How does a helical binder grip a face made largely of β-strands, where aromatic rings lie among serines, threonine and lysines? The rings invite nonpolar contact, but every polar group covered gives up water and needs a new partner. That is the problem posed by this DUF4783 domain-containing protein from the Bacteroidota/Chlorobiota group.

Our target is: MKTSLNIFLLVVLFFGAMSQSYAQDKFEDEPQVIFNKIESGIKEFDVNRFSDYFQSETFVSFINGVSGSFSSNQLFFIVQDFINSYKPISFRITKISSGPQYSFATGFYNYSYEGIKGVAKFYISLKTENGSWRISQISIN

We start from this 91-residue minibinder: DTEEEIEFVKDILKFFFKRLEVQQRQARRGGGKAMSLSRLEDFLPEVRALRAEFLDTADPEEAEDVVDEFKDVKRAIREMIRRKRREERRR

All structures and binding effects here are computed, not measured, and may be mistaken. Each mutant carries one replacement in the working design, the best binder so far.

We begin with E46Q. In the binder's second helix, Glu46 rests against the target's Tyr102 and hydrogen-bonds to its Tyr123, Ser125, Ser136 and Gln137. The mutant is predicted to bind more weakly than the working design. The binder shifts, and glutamine keeps only the Tyr102 contact. That cluster of hydrogen-bond donors probably prefers a charged carboxylate to a neutral amide.

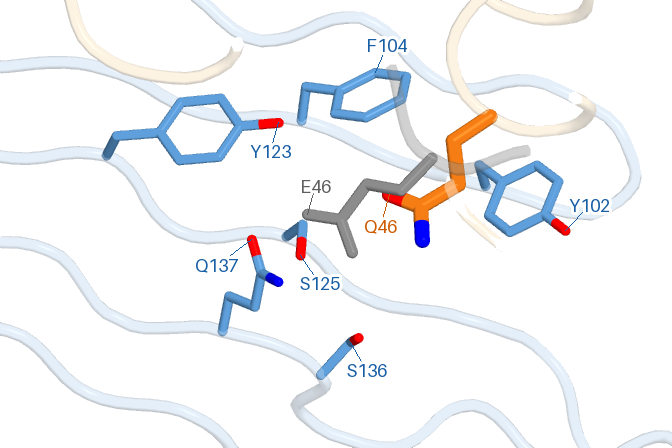
E46Q near target Tyr102, Tyr123, Ser125, Ser136 and Gln137, with the old side chain gray, the new one orange and target residues blue. These views use one predicted model apiece and draw its polar contacts as dashes; only those that persist from model to model count as bonds in the text.

In the first helix, Phe8 lies against target Thr106, Gly107, Phe108 and Lys121. We change it by F8S, and the predicted result is impaired binding. Serine hydrogen-bonds to Thr106 and the pose moves. One small polar contact apparently cannot stand in for a ring's broad surface.

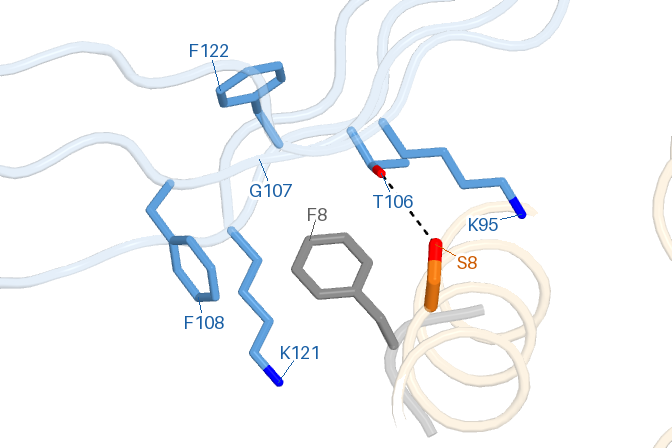
F8S with target Thr106, Gly107, Phe108 and Lys121.

Now take F8Y, at the same ring over the same patch. Computed affinity roughly matches the working design's. Tyrosine preserves the packing and hydrogen-bonds to the target backbone at Gly107 and Phe122. Those bonds may only repay the cost of taking its hydroxyl out of water. We keep phenylalanine.

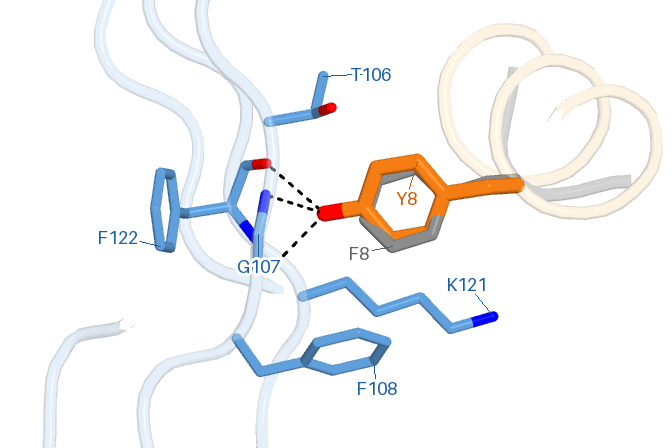
F8Y with target Gly107, Phe108, Lys121 and Phe122.

Further along that helix, Phe16 touches target Gln137. If we make F16E, the binder is expected to bind far worse. It adopts a different pose, with glutamate against the target's own Phe15 and hydrogen-bonded to its Tyr123. The original interface may have no good place for this negative charge.

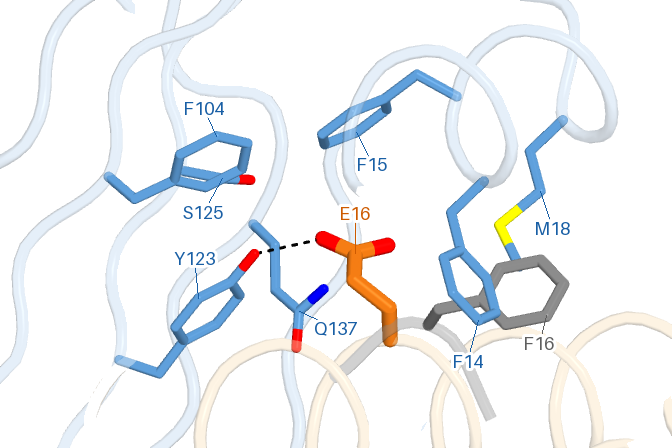
F16E with target Phe15 and Tyr123, the old binder overlaid on the new pose.

M35T takes us to a binder loop, where Met35 leans on target Phe59. In this mutant, modelled binding is weaker. Threonine hydrogen-bonds to target Ser69 but leaves Phe59, suggesting that a long, flexible, nonpolar side chain suits this spot better.

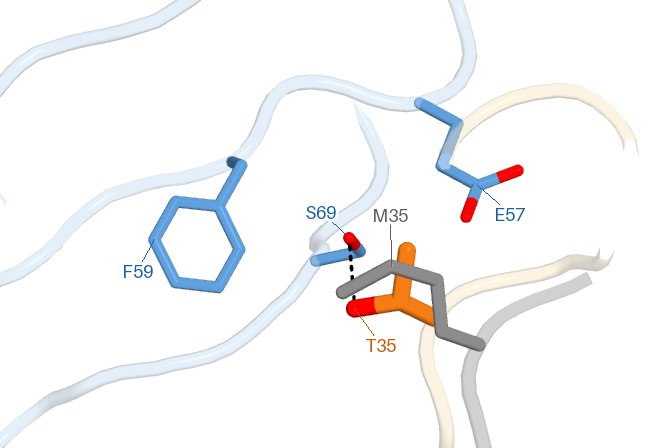
M35T with target Glu57, Phe59 and Ser69.

The next replacement is E53D, in the second helix, where Glu53 lies along target Ser97, Ser98, Gly99 and Phe104. The calculation says binding suffers. Aspartate only grazes the target's Lys95 and Ser97. The charge is unchanged, so the likely trouble is shorter reach.

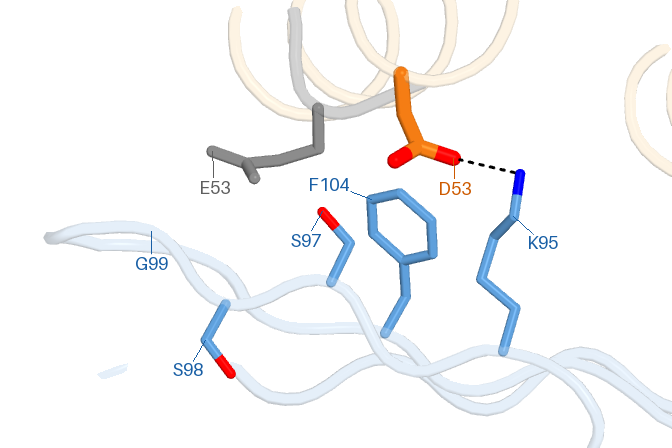
E53D with target Lys95, Ser97, Gly99 and Phe104.

With F8K we return to the ring covering target Thr106 through Phe108. Predicted affinity falls far below the working design's. The pose shifts, the lysine ends up near target Arg92, and binder Asp11 loses its salt bridge to target Lys121. Charge repulsion plausibly compounds the loss of the ring.

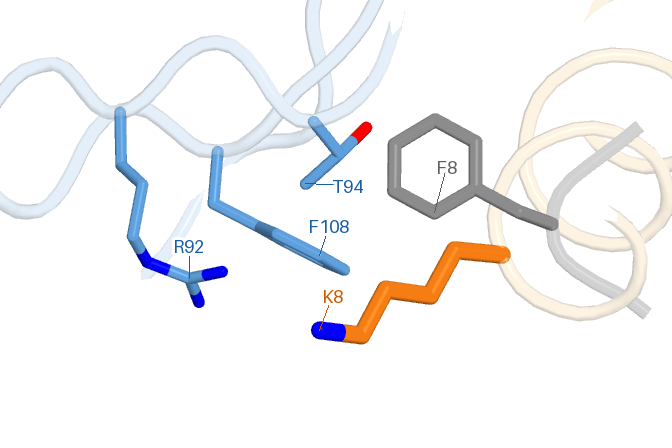
F8K with target Arg92, Thr94 and Phe108, the old binder overlaid on the new pose.

That same Asp11, in the first helix, both packs against Lys121 and pairs with its charge. Make D11W, and the binder should bind worse, according to the prediction. Tryptophan spreads across target Lys121, Phe122, Tyr123 and Asn141, and the binder shifts. The added surface seems not to compensate for the lost salt bridge and the bulk to be accommodated.

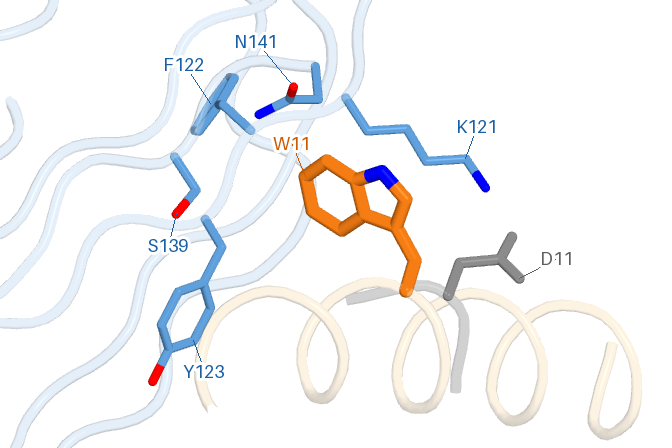
D11W with target Lys121, Phe122, Tyr123 and Asn141.

F16N revisits the phenylalanine beside target Gln137. This mutant is predicted to hold on about as strongly as the working design. Asparagine touches target Tyr123 and hydrogen-bonds to Gln137 and Ser139. So the ring looks dispensable, and glutamate's problem was more likely its charge or length than polarity itself. Phe16 stays.

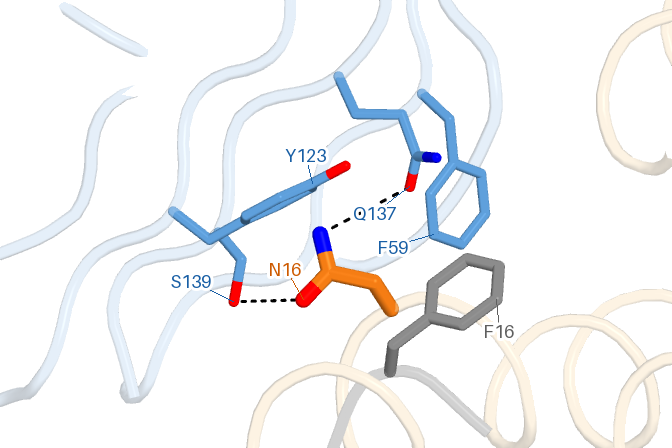
F16N with target Tyr123, Gln137 and Ser139.

Leu50, in the second helix, meets the target's Phe104 and Tyr123. We apply L50S, with essentially no net effect on computed binding. Serine still touches Phe104, and in a shifted pose binder Arg19 reaches target Phe59 and Gln137. Such adjustments may offset the lost bulk. We retain leucine.

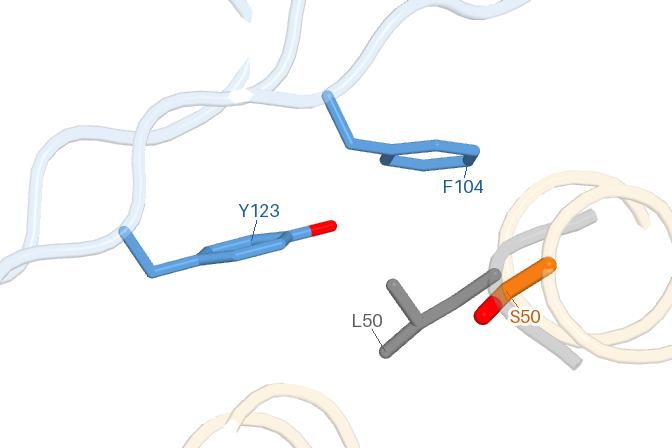
L50S with target Phe104 and Tyr123.

Consider D68E, in the third helix, where Asp68 has no lasting contact with the target. Expected affinity is about level with the working design's. Glutamate makes no lasting contact either, as we might anticipate for a conservative change away from the interface, and we leave it behind.

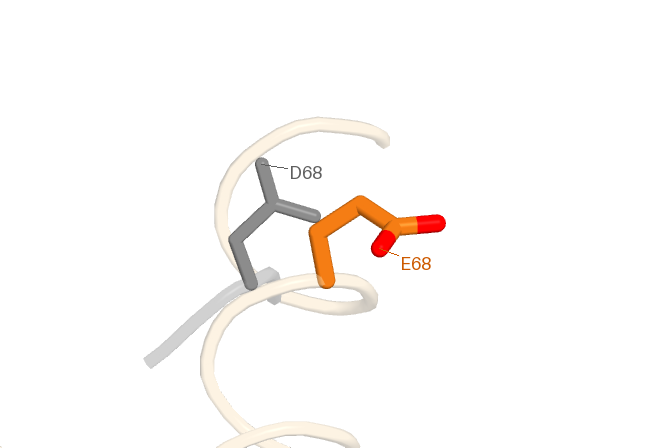
D68E, with no target residue near enough to draw.

Gly32, in the binder loop, also lacks a steady target contact. If G32P is made, the binder is predicted to bind better. Proline finds no partner of its own, but contacts elsewhere rearrange. Binder Arg19 and Val22 take over from Leu20 on target Phe59, and Arg19 hydrogen-bonds to target Gln137. Similar rearrangements appeared in mutants that did not improve, so the gain may come from proline stiffening the loop. This becomes the working design.

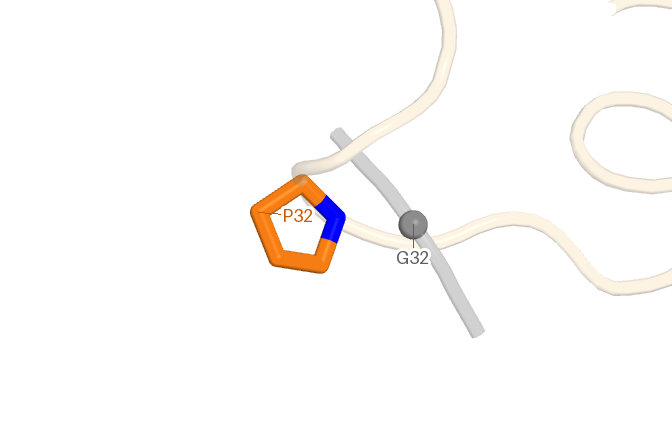
G32P, with the old binder overlaid on the new pose and no target residue near enough to draw.

On that background we try F15L. The first helix's Phe15 currently spans target Phe59, Ser61, Tyr123 and Gln137 through Ser139. Modelled binding in the mutant is much weaker. Leucine contacts Tyr123, Ser139 and Asn141. It is still nonpolar, but probably cannot cover this stretch of sheet as a flat ring does.

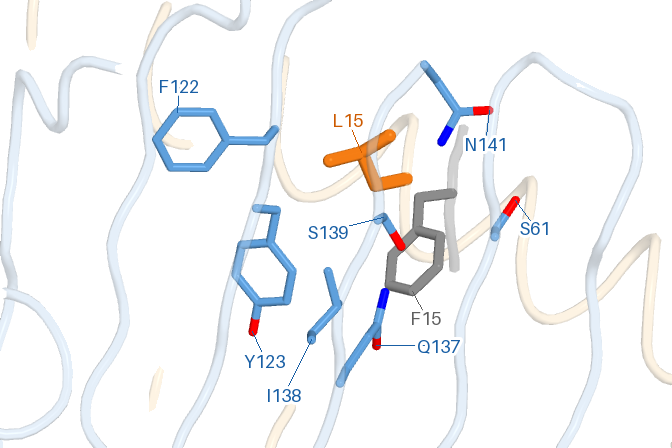
F15L with target Ser61, Tyr123, Gln137, Ser139 and Asn141.

Pro45 sits in the second helix against target Tyr102. We introduce P45E, and the predicted consequence is enhanced binding. Glutamate touches the same tyrosine, and binder Arg19 actually loses its bond to target Gln137, so contacts do not explain the gain. Perhaps the helix benefits from regaining the backbone NH that proline lacks. The working design now carries both G32P and P45E.

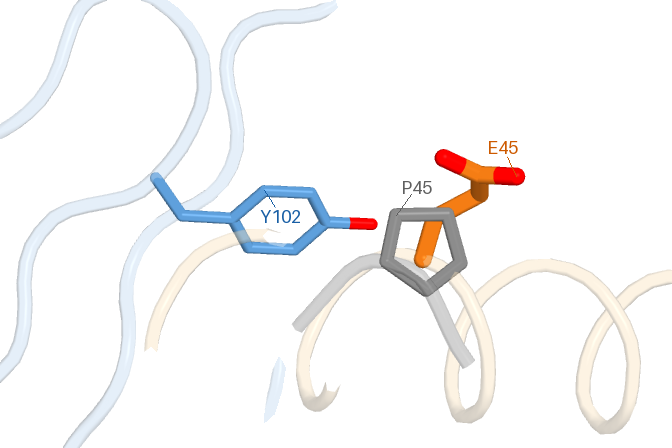
P45E with target Tyr102.

Next comes E53R, at a glutamate that now touches only target Gly99. Computed affinity stays about the same. Arginine hydrogen-bonds to target Ser97 and the backbone of Ser98. Set beside the earlier aspartate, this suggests that length matters more here than the sign of the charge. Glu53 remains.

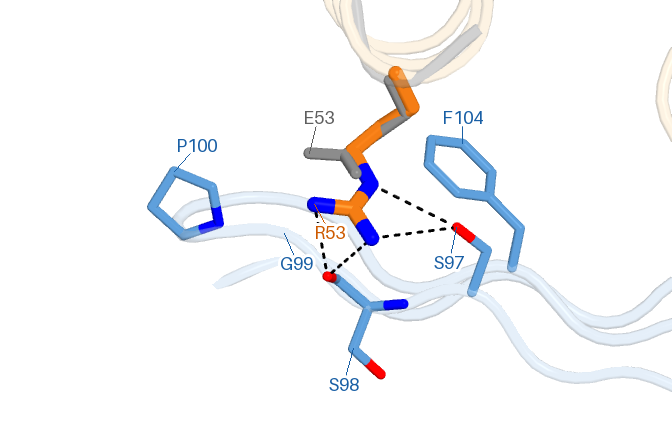
E53R with target Ser97, Ser98 and Gly99.

We try F8Y again, with Phe8 now resting on target Lys95, Ser97, Phe104 and Thr106. With this replacement, the binder is expected to bind about equally well. Tyrosine hydrogen-bonds to Ser97 and the Phe104 backbone. In either setting the ring seems to be what counts, and we stay with phenylalanine.

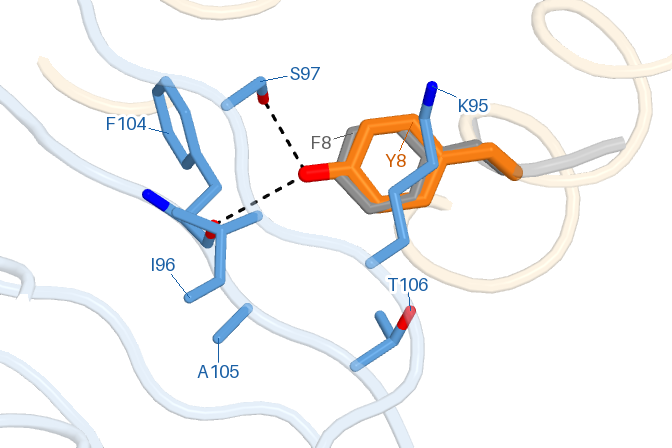
F8Y with target Lys95, Ser97, Phe104 and Thr106.

K18S changes a first-helix lysine that only brushes target Ser61 and Asn141. The mutant's predicted grip is about as strong as the working design's. Serine just skims Asn141, so there was probably little to lose, and we do not adopt it.

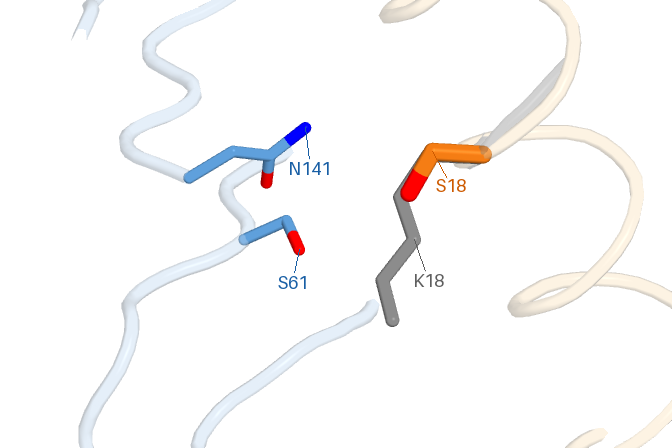
K18S with target Ser61 and Asn141.

Binder Phe15 now covers target Lys121 through Tyr123 and Ser139 through Asn141. We change it by F15M, and computed binding is severely impaired. Methionine keeps much of that footprint but loses Ile140 and Asn141, while binder Phe8 parts from target Phe104. As with leucine, being nonpolar seems insufficient without the ring's shape.

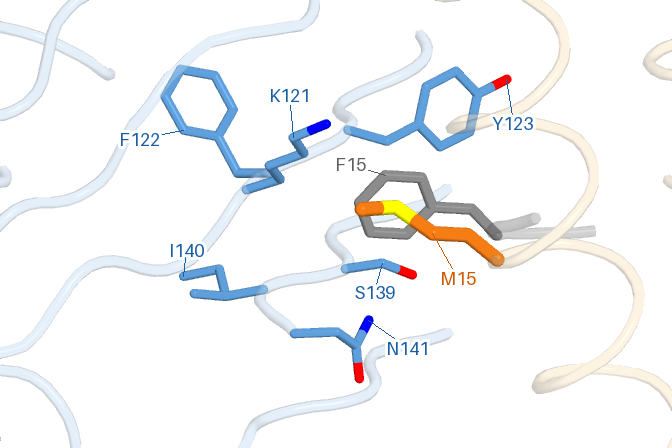
F15M with target Lys121, Tyr123, Ser139, Ile140 and Asn141.

The best design overall carries G32P and P45E, and is predicted to bind far better than the starting one, with a confidently modelled interface.

Its sequence is: DTEEEIEFVKDILKFFFKRLEVQQRQARRGGPKAMSLSRLEDFLEEVRALRAEFLDTADPEEAEDVVDEFKDVKRAIREMIRRKRREERRR

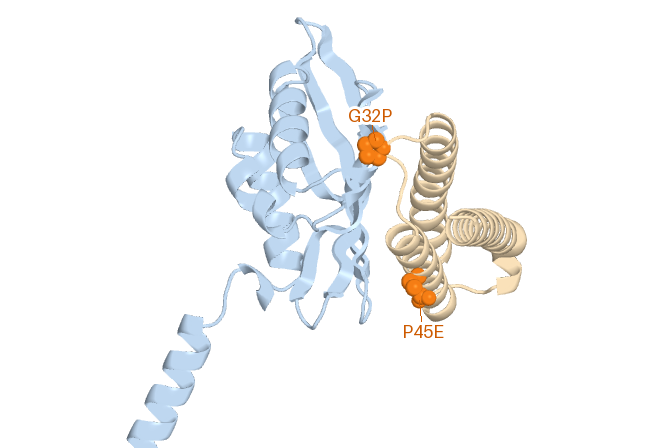
The final complex, with the target pale blue, the binder pale orange and the side chains that differ from the start as orange spheres.

So what does this target want? The predictions favor aromatic rings on the binder's first helix: phenylalanine at 15, over target Tyr123 and its neighbors, and phenylalanine or tyrosine at 8, by target Thr106. They favor acids with well-placed partners, binder Asp11 against target Lys121 and binder Glu46 among the hydroxyls of target Tyr123, Ser125 and Ser136. Long side chains suit binder positions 35 and 53, while 18, 50 and 68 tolerate the changes tried, and 16 accepts a neutral amide.

They disfavor leucine or methionine at binder position 15, serine and especially lysine at 8, glutamate at 16, and trading Asp11 for tryptophan or Glu46 for glutamine. Finally, they favor proline in the loop at 32 and glutamate over proline in the helix at 45. Neither replacement adds a contact of its own, which suggests that the backbone holding the interface deserves as much attention as the side chains that touch the target.